A nanobody against a helical face of a DUF6455 protein

The target, a DUF6455 family protein from Aliiroseovarius, offers a helical surface where aromatic and aliphatic side chains lie among charged ones. The chemical problem is to cover the hydrophobic parts without burying a charge that has no partner. All structures and binding outcomes here are computed rather than measured.

Target sequence: MPLKSGYDHHANLVDRMADTLGLDLRREMERARLTFQQLDGAVVRCMDCPDPEGCELWMEQRNDGATHAPGICRNKALLENLREYG

Starting nanobody: EVQLQASGGGLVQAGGSLRLSCAASGRTSGVHVMAWFRQAPGKEREFVTAISTVFGITSYTDSVKGRFTISRDNAKNTVYLEMNSLKPEDTAVYYCATVLRFSGVDITKVNDDFYWGQGTQVTVSS

Backbone model:
């Protein structure tokens, strides 16, 4: 499995998935809805992803965003719970 | 396995500025967040600010928001704390701290799993 640093690569995927779902992780941290512990946990869960390349392709096809993470995403529950509805 | 060295403290008058540095060495590849804590005489060590080394996301305790800025230089494994508009209440020994990846530990609350640097004294005179 050709992973770069592993942790750093999957941190990038977590950040990109959050962007795709319209989340501002900085804002969630300021609102105390997200902790550094949760960020670490999100990366660890993402590192357990069976298809990270498929995740990248999924996100590339959704430049306009998405309302739900793909079912394979180990961070689906975390990210969708953070997602804000007006 | 991770060593932290804080520096940059000193004596300044109220309203003044200081810049603190915290350099990490040793097994730094496992560091994902670096934080500053401070301890005034007779008080418990309290969280000031932290930055994710990977995401660049920051958090600040309310009393320093707008006055303090944390930043990182990952190439040097160093974080900086720019302290502006200093008040006598900011007088404390400032400590940098970290937890390693996969720890599941909240950096904002003192924990036995933290790696601590030696402190640097900041004194703000009125």

Numbering is sequential along each chain and follows no antibody scheme. Mutations are always in the nanobody, and target residues are marked as such. Each trial is made on, and compared with, the parent sequence, meaning the best design so far.

Trial 1. I51W enlarges a CDR2 residue that only grazes target F36. The likely effect is that binding gets much weaker. The model cannot place the variant reliably. Position 51 usually points into a nanobody's core, so an indole there may distort the base of the loop.

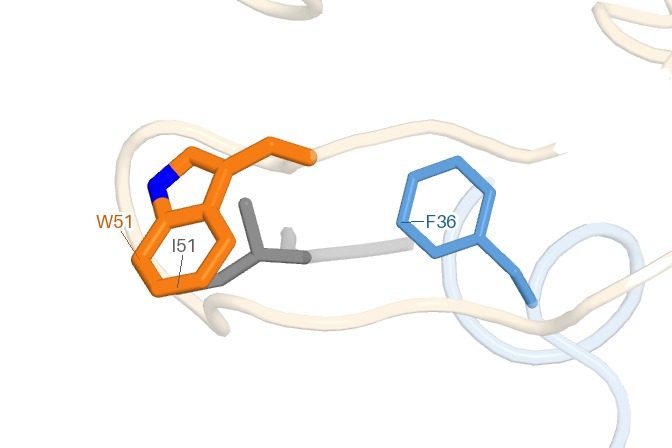
I51W near target F36, with the old side chain gray, the new one orange and target residues blue, as in the other close-ups. Dashes in these pictures mark polar contacts in a single prediction; only those that persist from model to model count as bonds in the text.

Trial 2. F55L/T108V changes the CDR2 ring that lies against target A11, V14, D15, L39 and V43, along with a CDR3 threonine at the fringe of target F36. According to the structural model, the pair sharply decreases binding. No dependable complex emerges. Leucine may be too small to span that patch, though T108V could share the blame.

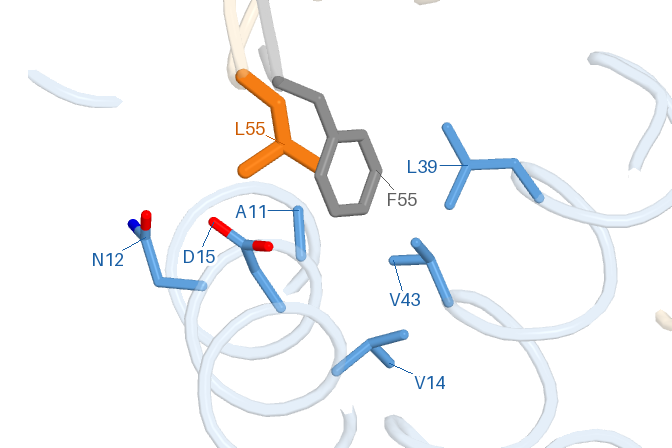
F55L with target A11, V14, D15, L39 and V43.

Trial 3. T58M replaces a CDR2 threonine that just brushes target M29 and F36. Looking at T58M, the predicted verdict is strongly unfavorable. The binding mode becomes uncertain, which such slight contacts do not explain. Perhaps the β-branched threonine steadies the strand carrying I57 and S59.

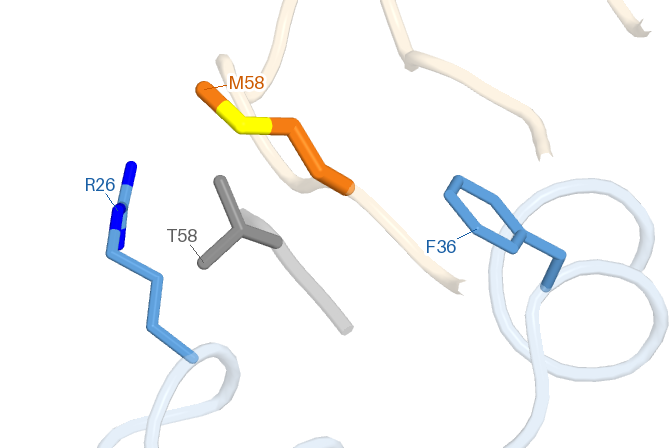
T58M with target R26 and F36.

Trial 4. I51N/G56V alters the isoleucine at the edge of target F36 and a CDR2 glycine with no lasting target contact. According to the prediction, this variant binds far worse than the parent sequence. Its position on the target is unresolved. Either an amide in a probably buried site or a valine in a tight turn could unsettle the loop.

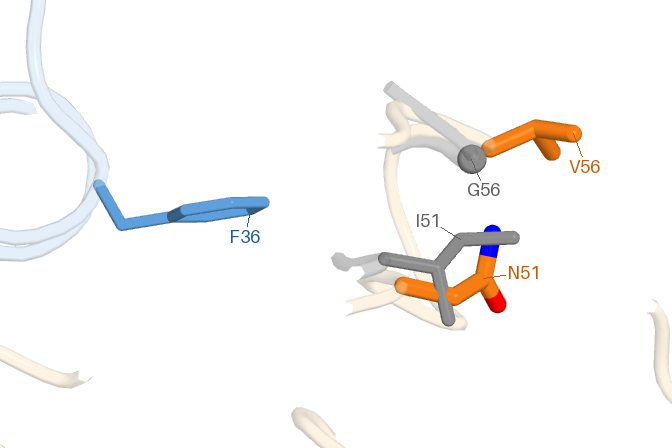
I51N/G56V with target F36.

Trial 5. V54W puts a large ring in place of the CDR2 valine resting on target Y7 and A11. Under this variant, interaction with the target is expected to be heavily disfavored. The tryptophan keeps target A11 and reaches D8, N12 and D15, but leaves Y7, while nanobody F55 loses target V14. It appears to trade hydrophobic contact for a polar surface that suits it poorly, disturbing its neighbor as well.

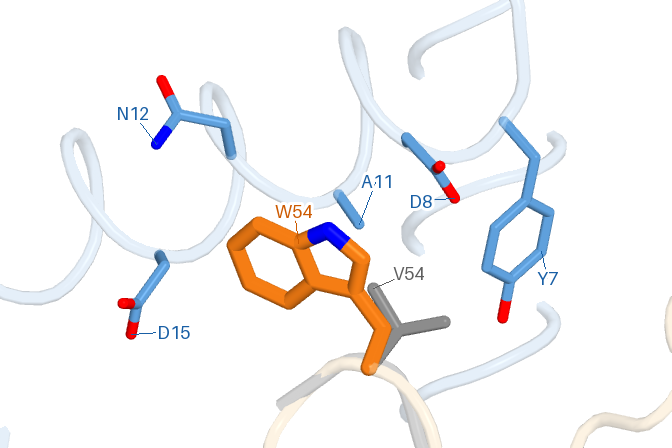
V54W with target Y7, D8, A11, N12 and D15.

Trial 6. G56A/S59A adds a methyl to the CDR2 glycine, which has no stable target contact, and takes the hydroxyl from a serine lying against target F36. In this variant, the modelled interaction is greatly weakened. No trustworthy arrangement is found. Both trials that replace G56 fare badly, consistent with a turn that needs glycine, but neither tests it alone.

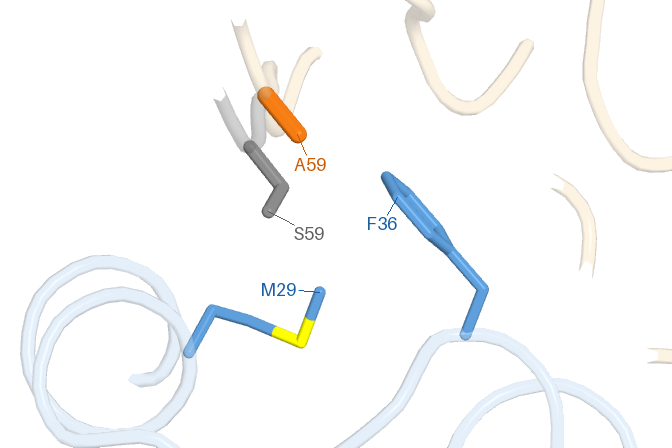
S59A with target M29 and F36.

Trial 7. H32V replaces the CDR1 histidine that contacts target Y7 and D40. The likely effect is that binding gets far weaker. The model no longer settles on a complex. A short, nonpolar valine may lack the reach to meet the tyrosine, and it offers nothing to a nearby carboxylate.

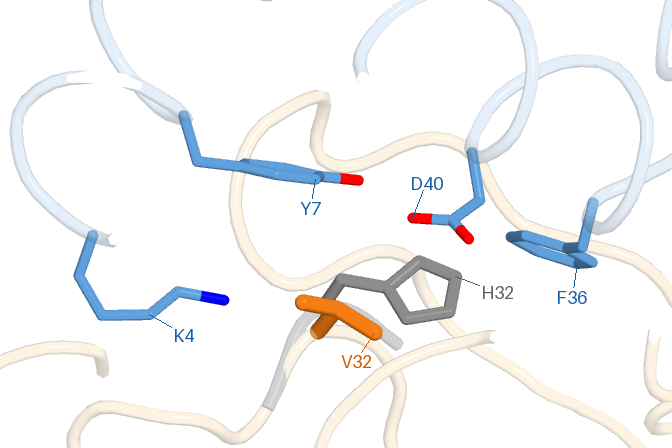
H32V with target K4, Y7, F36 and D40.

Trial 8. A50R/F55Y changes a CDR2 alanine against target F36 and the ring that covers target A11, V14, D15, L39 and V43. According to the structural model, binding decreases greatly. The docking is too uncertain to read contacts from. Arginine could crowd target F36, or the new hydroxyl could be buried without a partner.

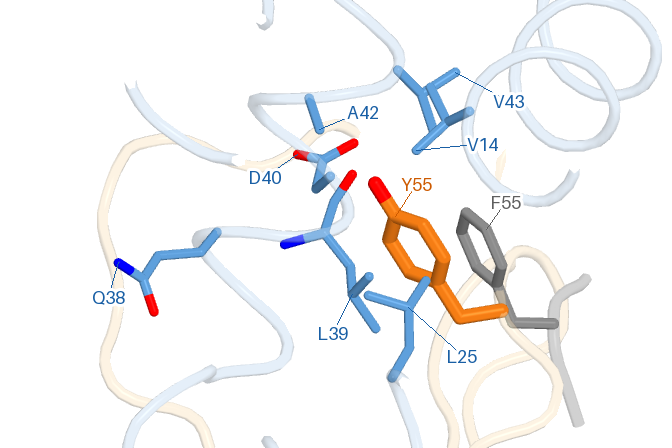
F55Y, with the variant laid onto the earlier design's pose, among target V14, L25, L39, D40 and V43.

Trial 9. I51T keeps the β-branch of the isoleucine skirting target F36, but makes it smaller and polar. Looking at I51T, the computed verdict is very unfavorable. Again there is no reliable placement, so branching alone seems insufficient, and hydrophobic volume probably matters too.

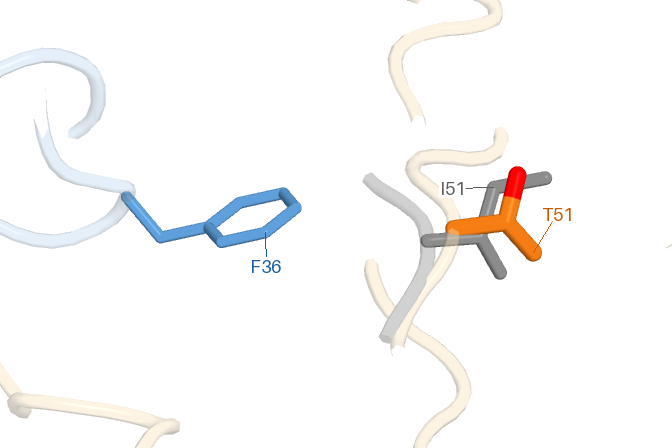
I51T with target F36.

Trial 10. F55G/F102S removes two rings. F55 covers the patch around target V14 and L39, while F102 in CDR3 meets target Y7, V44 and M47 and makes a backbone hydrogen bond with target D40. According to the prediction, the variant binds much worse than the parent sequence. No convincing complex remains. Losing so much hydrophobic surface is the probable cause, though the cost cannot be divided between the two.

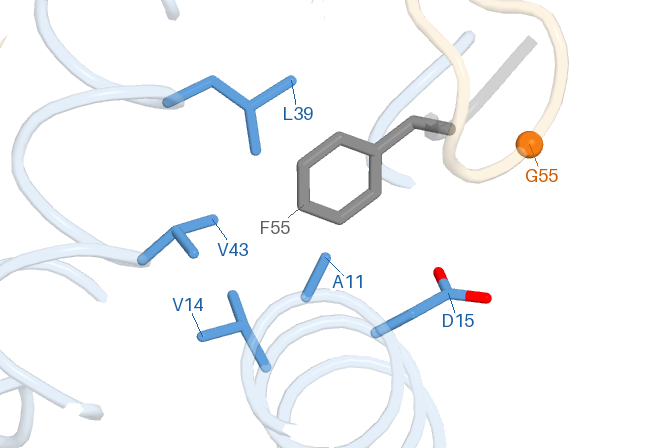
F55G with target A11, V14, D15, L39 and V43.

Trial 11. I51L swaps the isoleucine bordering target F36 for its isomer. Under this variant, the predicted interaction is strongly disfavored, and the nanobody has no well-defined position. With tryptophan, threonine and leucine each failing alone, I51 seems to need its exact shape, presumably to support CDR2, since its target contact is so slight.

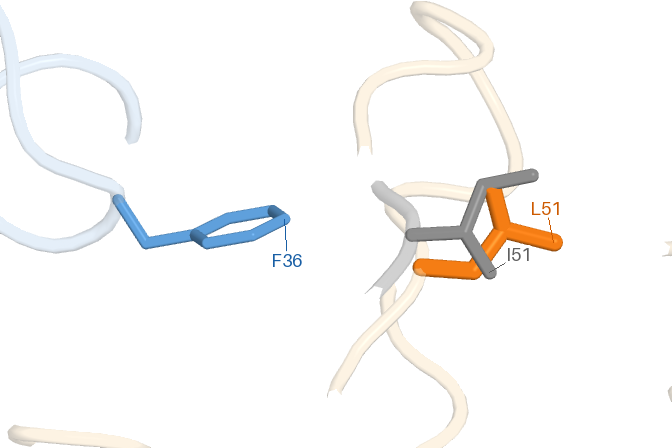
I51L with target F36.

Trial 12. S52D/R101H changes a CDR2 serine against target F36 and the CDR3 arginine that lies on target Y7 and forms a salt bridge with target D8. In this variant, the modelled interaction is severely weakened. The model gives no credible geometry. A carboxylate beside an aromatic ring and a shortened, largely neutral residue at 101 are both plausible costs.

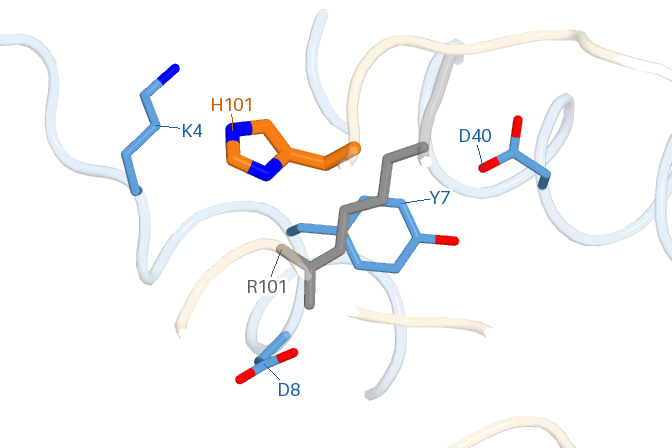
R101H with target K4, Y7, D8 and D40.

Trial 13. H32K/V54A replaces the histidine touching target Y7 and D40 and trims the valine touching target Y7 and A11. The likely effect is that binding gets stronger, and this variant becomes the parent sequence. K32 and A54 each keep only target Y7. Nanobody F55 gains target L25, and F102 now lies against target D40 in place of its backbone hydrogen bond. R101 loses both target Y7 and the salt bridge to D8, so that bridge looks dispensable here. A smaller residue at 54 may let F55 settle further in, and lysine may suit the acidic surroundings, although it forms no salt bridge. Neither mutation can be credited separately.

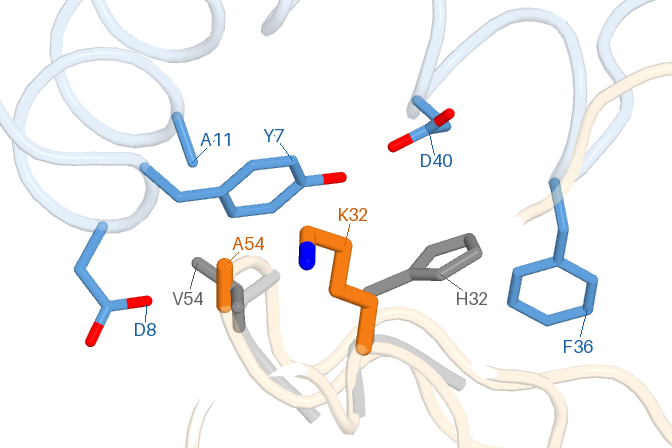
H32K/V54A with target Y7, D8, A11, F36 and D40.

Trial 14. S52D/D106Y, made on the new parent sequence, changes the serine against target F36 and a CDR3 aspartate in marginal contact with target Q37. According to the structural model, the pair decreases binding. D52 still meets target F36, Y106 reaches target T35, K32 gains target D40 and F102 gains target Q37. The added contacts may not repay the cost of desolvating a carboxylate against the ring, though D106Y could also be responsible.

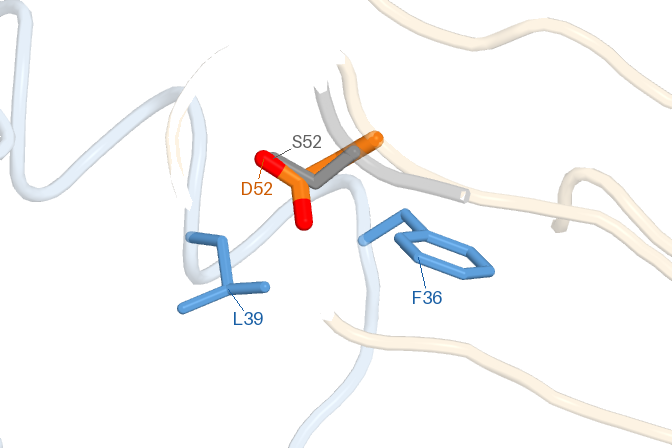
S52D with target F36 and L39.

Trial 15. S103E adds a charge at a CDR3 position with no persistent target contact. Looking at S103E, the predicted verdict is favorable, and the mutation joins H32K/V54A in the parent sequence. The glutamate makes no persistent contact either, so contacts do not explain the gain. An effect on loop conformation is possible.

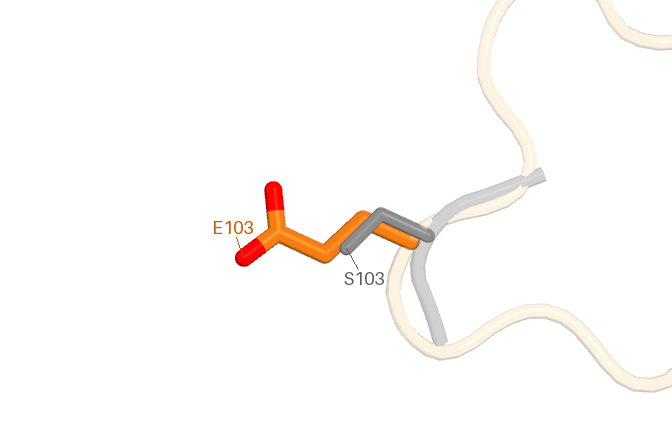
S103E, with no target residue close enough to be drawn.

Trial 16. S52E/V105Y replaces the serine against target F36 and a CDR3 valine that makes a backbone hydrogen bond with target Q37. According to the prediction, the variant binds far worse than the parent sequence. The complex cannot be placed with any certainty. Every variant with an acid at 52 loses ground, which suggests that charge is unwelcome beside target F36, but each carries a second mutation, and here tyrosine might displace CDR3.

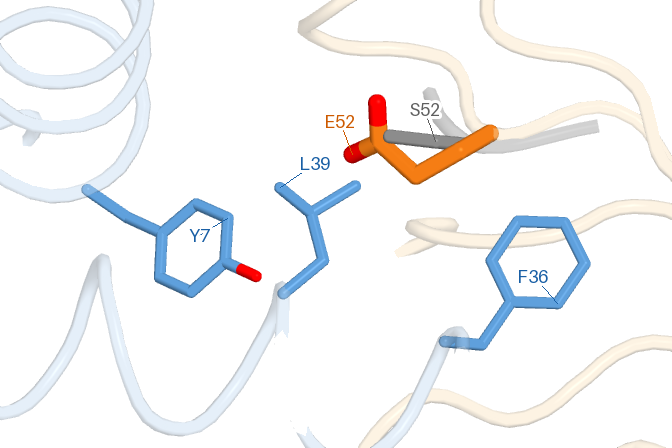
S52E with target Y7, F36 and L39.

The best design is H32K/V54A/S103E. It is predicted to bind better than the starting nanobody, with moderate confidence in the modelled interface.

Final nanobody: EVQLQASGGGLVQAGGSLRLSCAASGRTSGVKVMAWFRQAPGKEREFVTAISTAFGITSYTDSVKGRFTISRDNAKNTVYLEMNSLKPEDTAVYYCATVLRFEGVDITKVNDDFYWGQGTQVTVSS

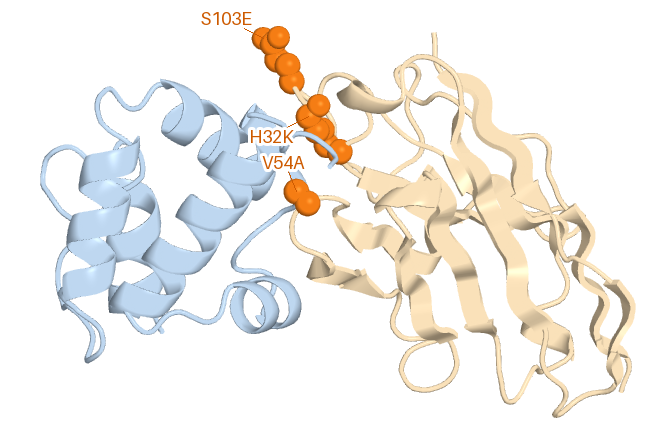
The whole final complex, target pale blue and nanobody pale orange, with the side chains that differ from the start as orange spheres.

For this target, the predictions favor a largely hydrophobic interface built around CDR2. Target F36 is surrounded by nanobody V33, A50, S52, S59, F102 and I107, all uncharged, and the three from CDR2 are small. Nanobody F55 covers target A11, V14, D15, L39 and V43 and makes a backbone hydrogen bond with target R26, while I57 adds aliphatic contact with target L25, R26, M29 and L39. In CDR3, F102 also meets target Q37 and D40, and V105 makes a backbone hydrogen bond with target Q37. At target Y7, the favored pairing is a long, basic residue at nanobody position 32 with a small one at 54. Glutamate is preferred to serine at 103, for no evident reason.

The single mutations argue against valine at 32, tryptophan at 54, methionine at 58 and replacing I51. Less firmly, because the evidence comes from pairs, the predictions favor keeping F55, F102 and G56, and avoiding charge at 50 and 52. Residues that hardly touch the target are not necessarily free to change, and new contacts alone do not ensure stronger predicted binding.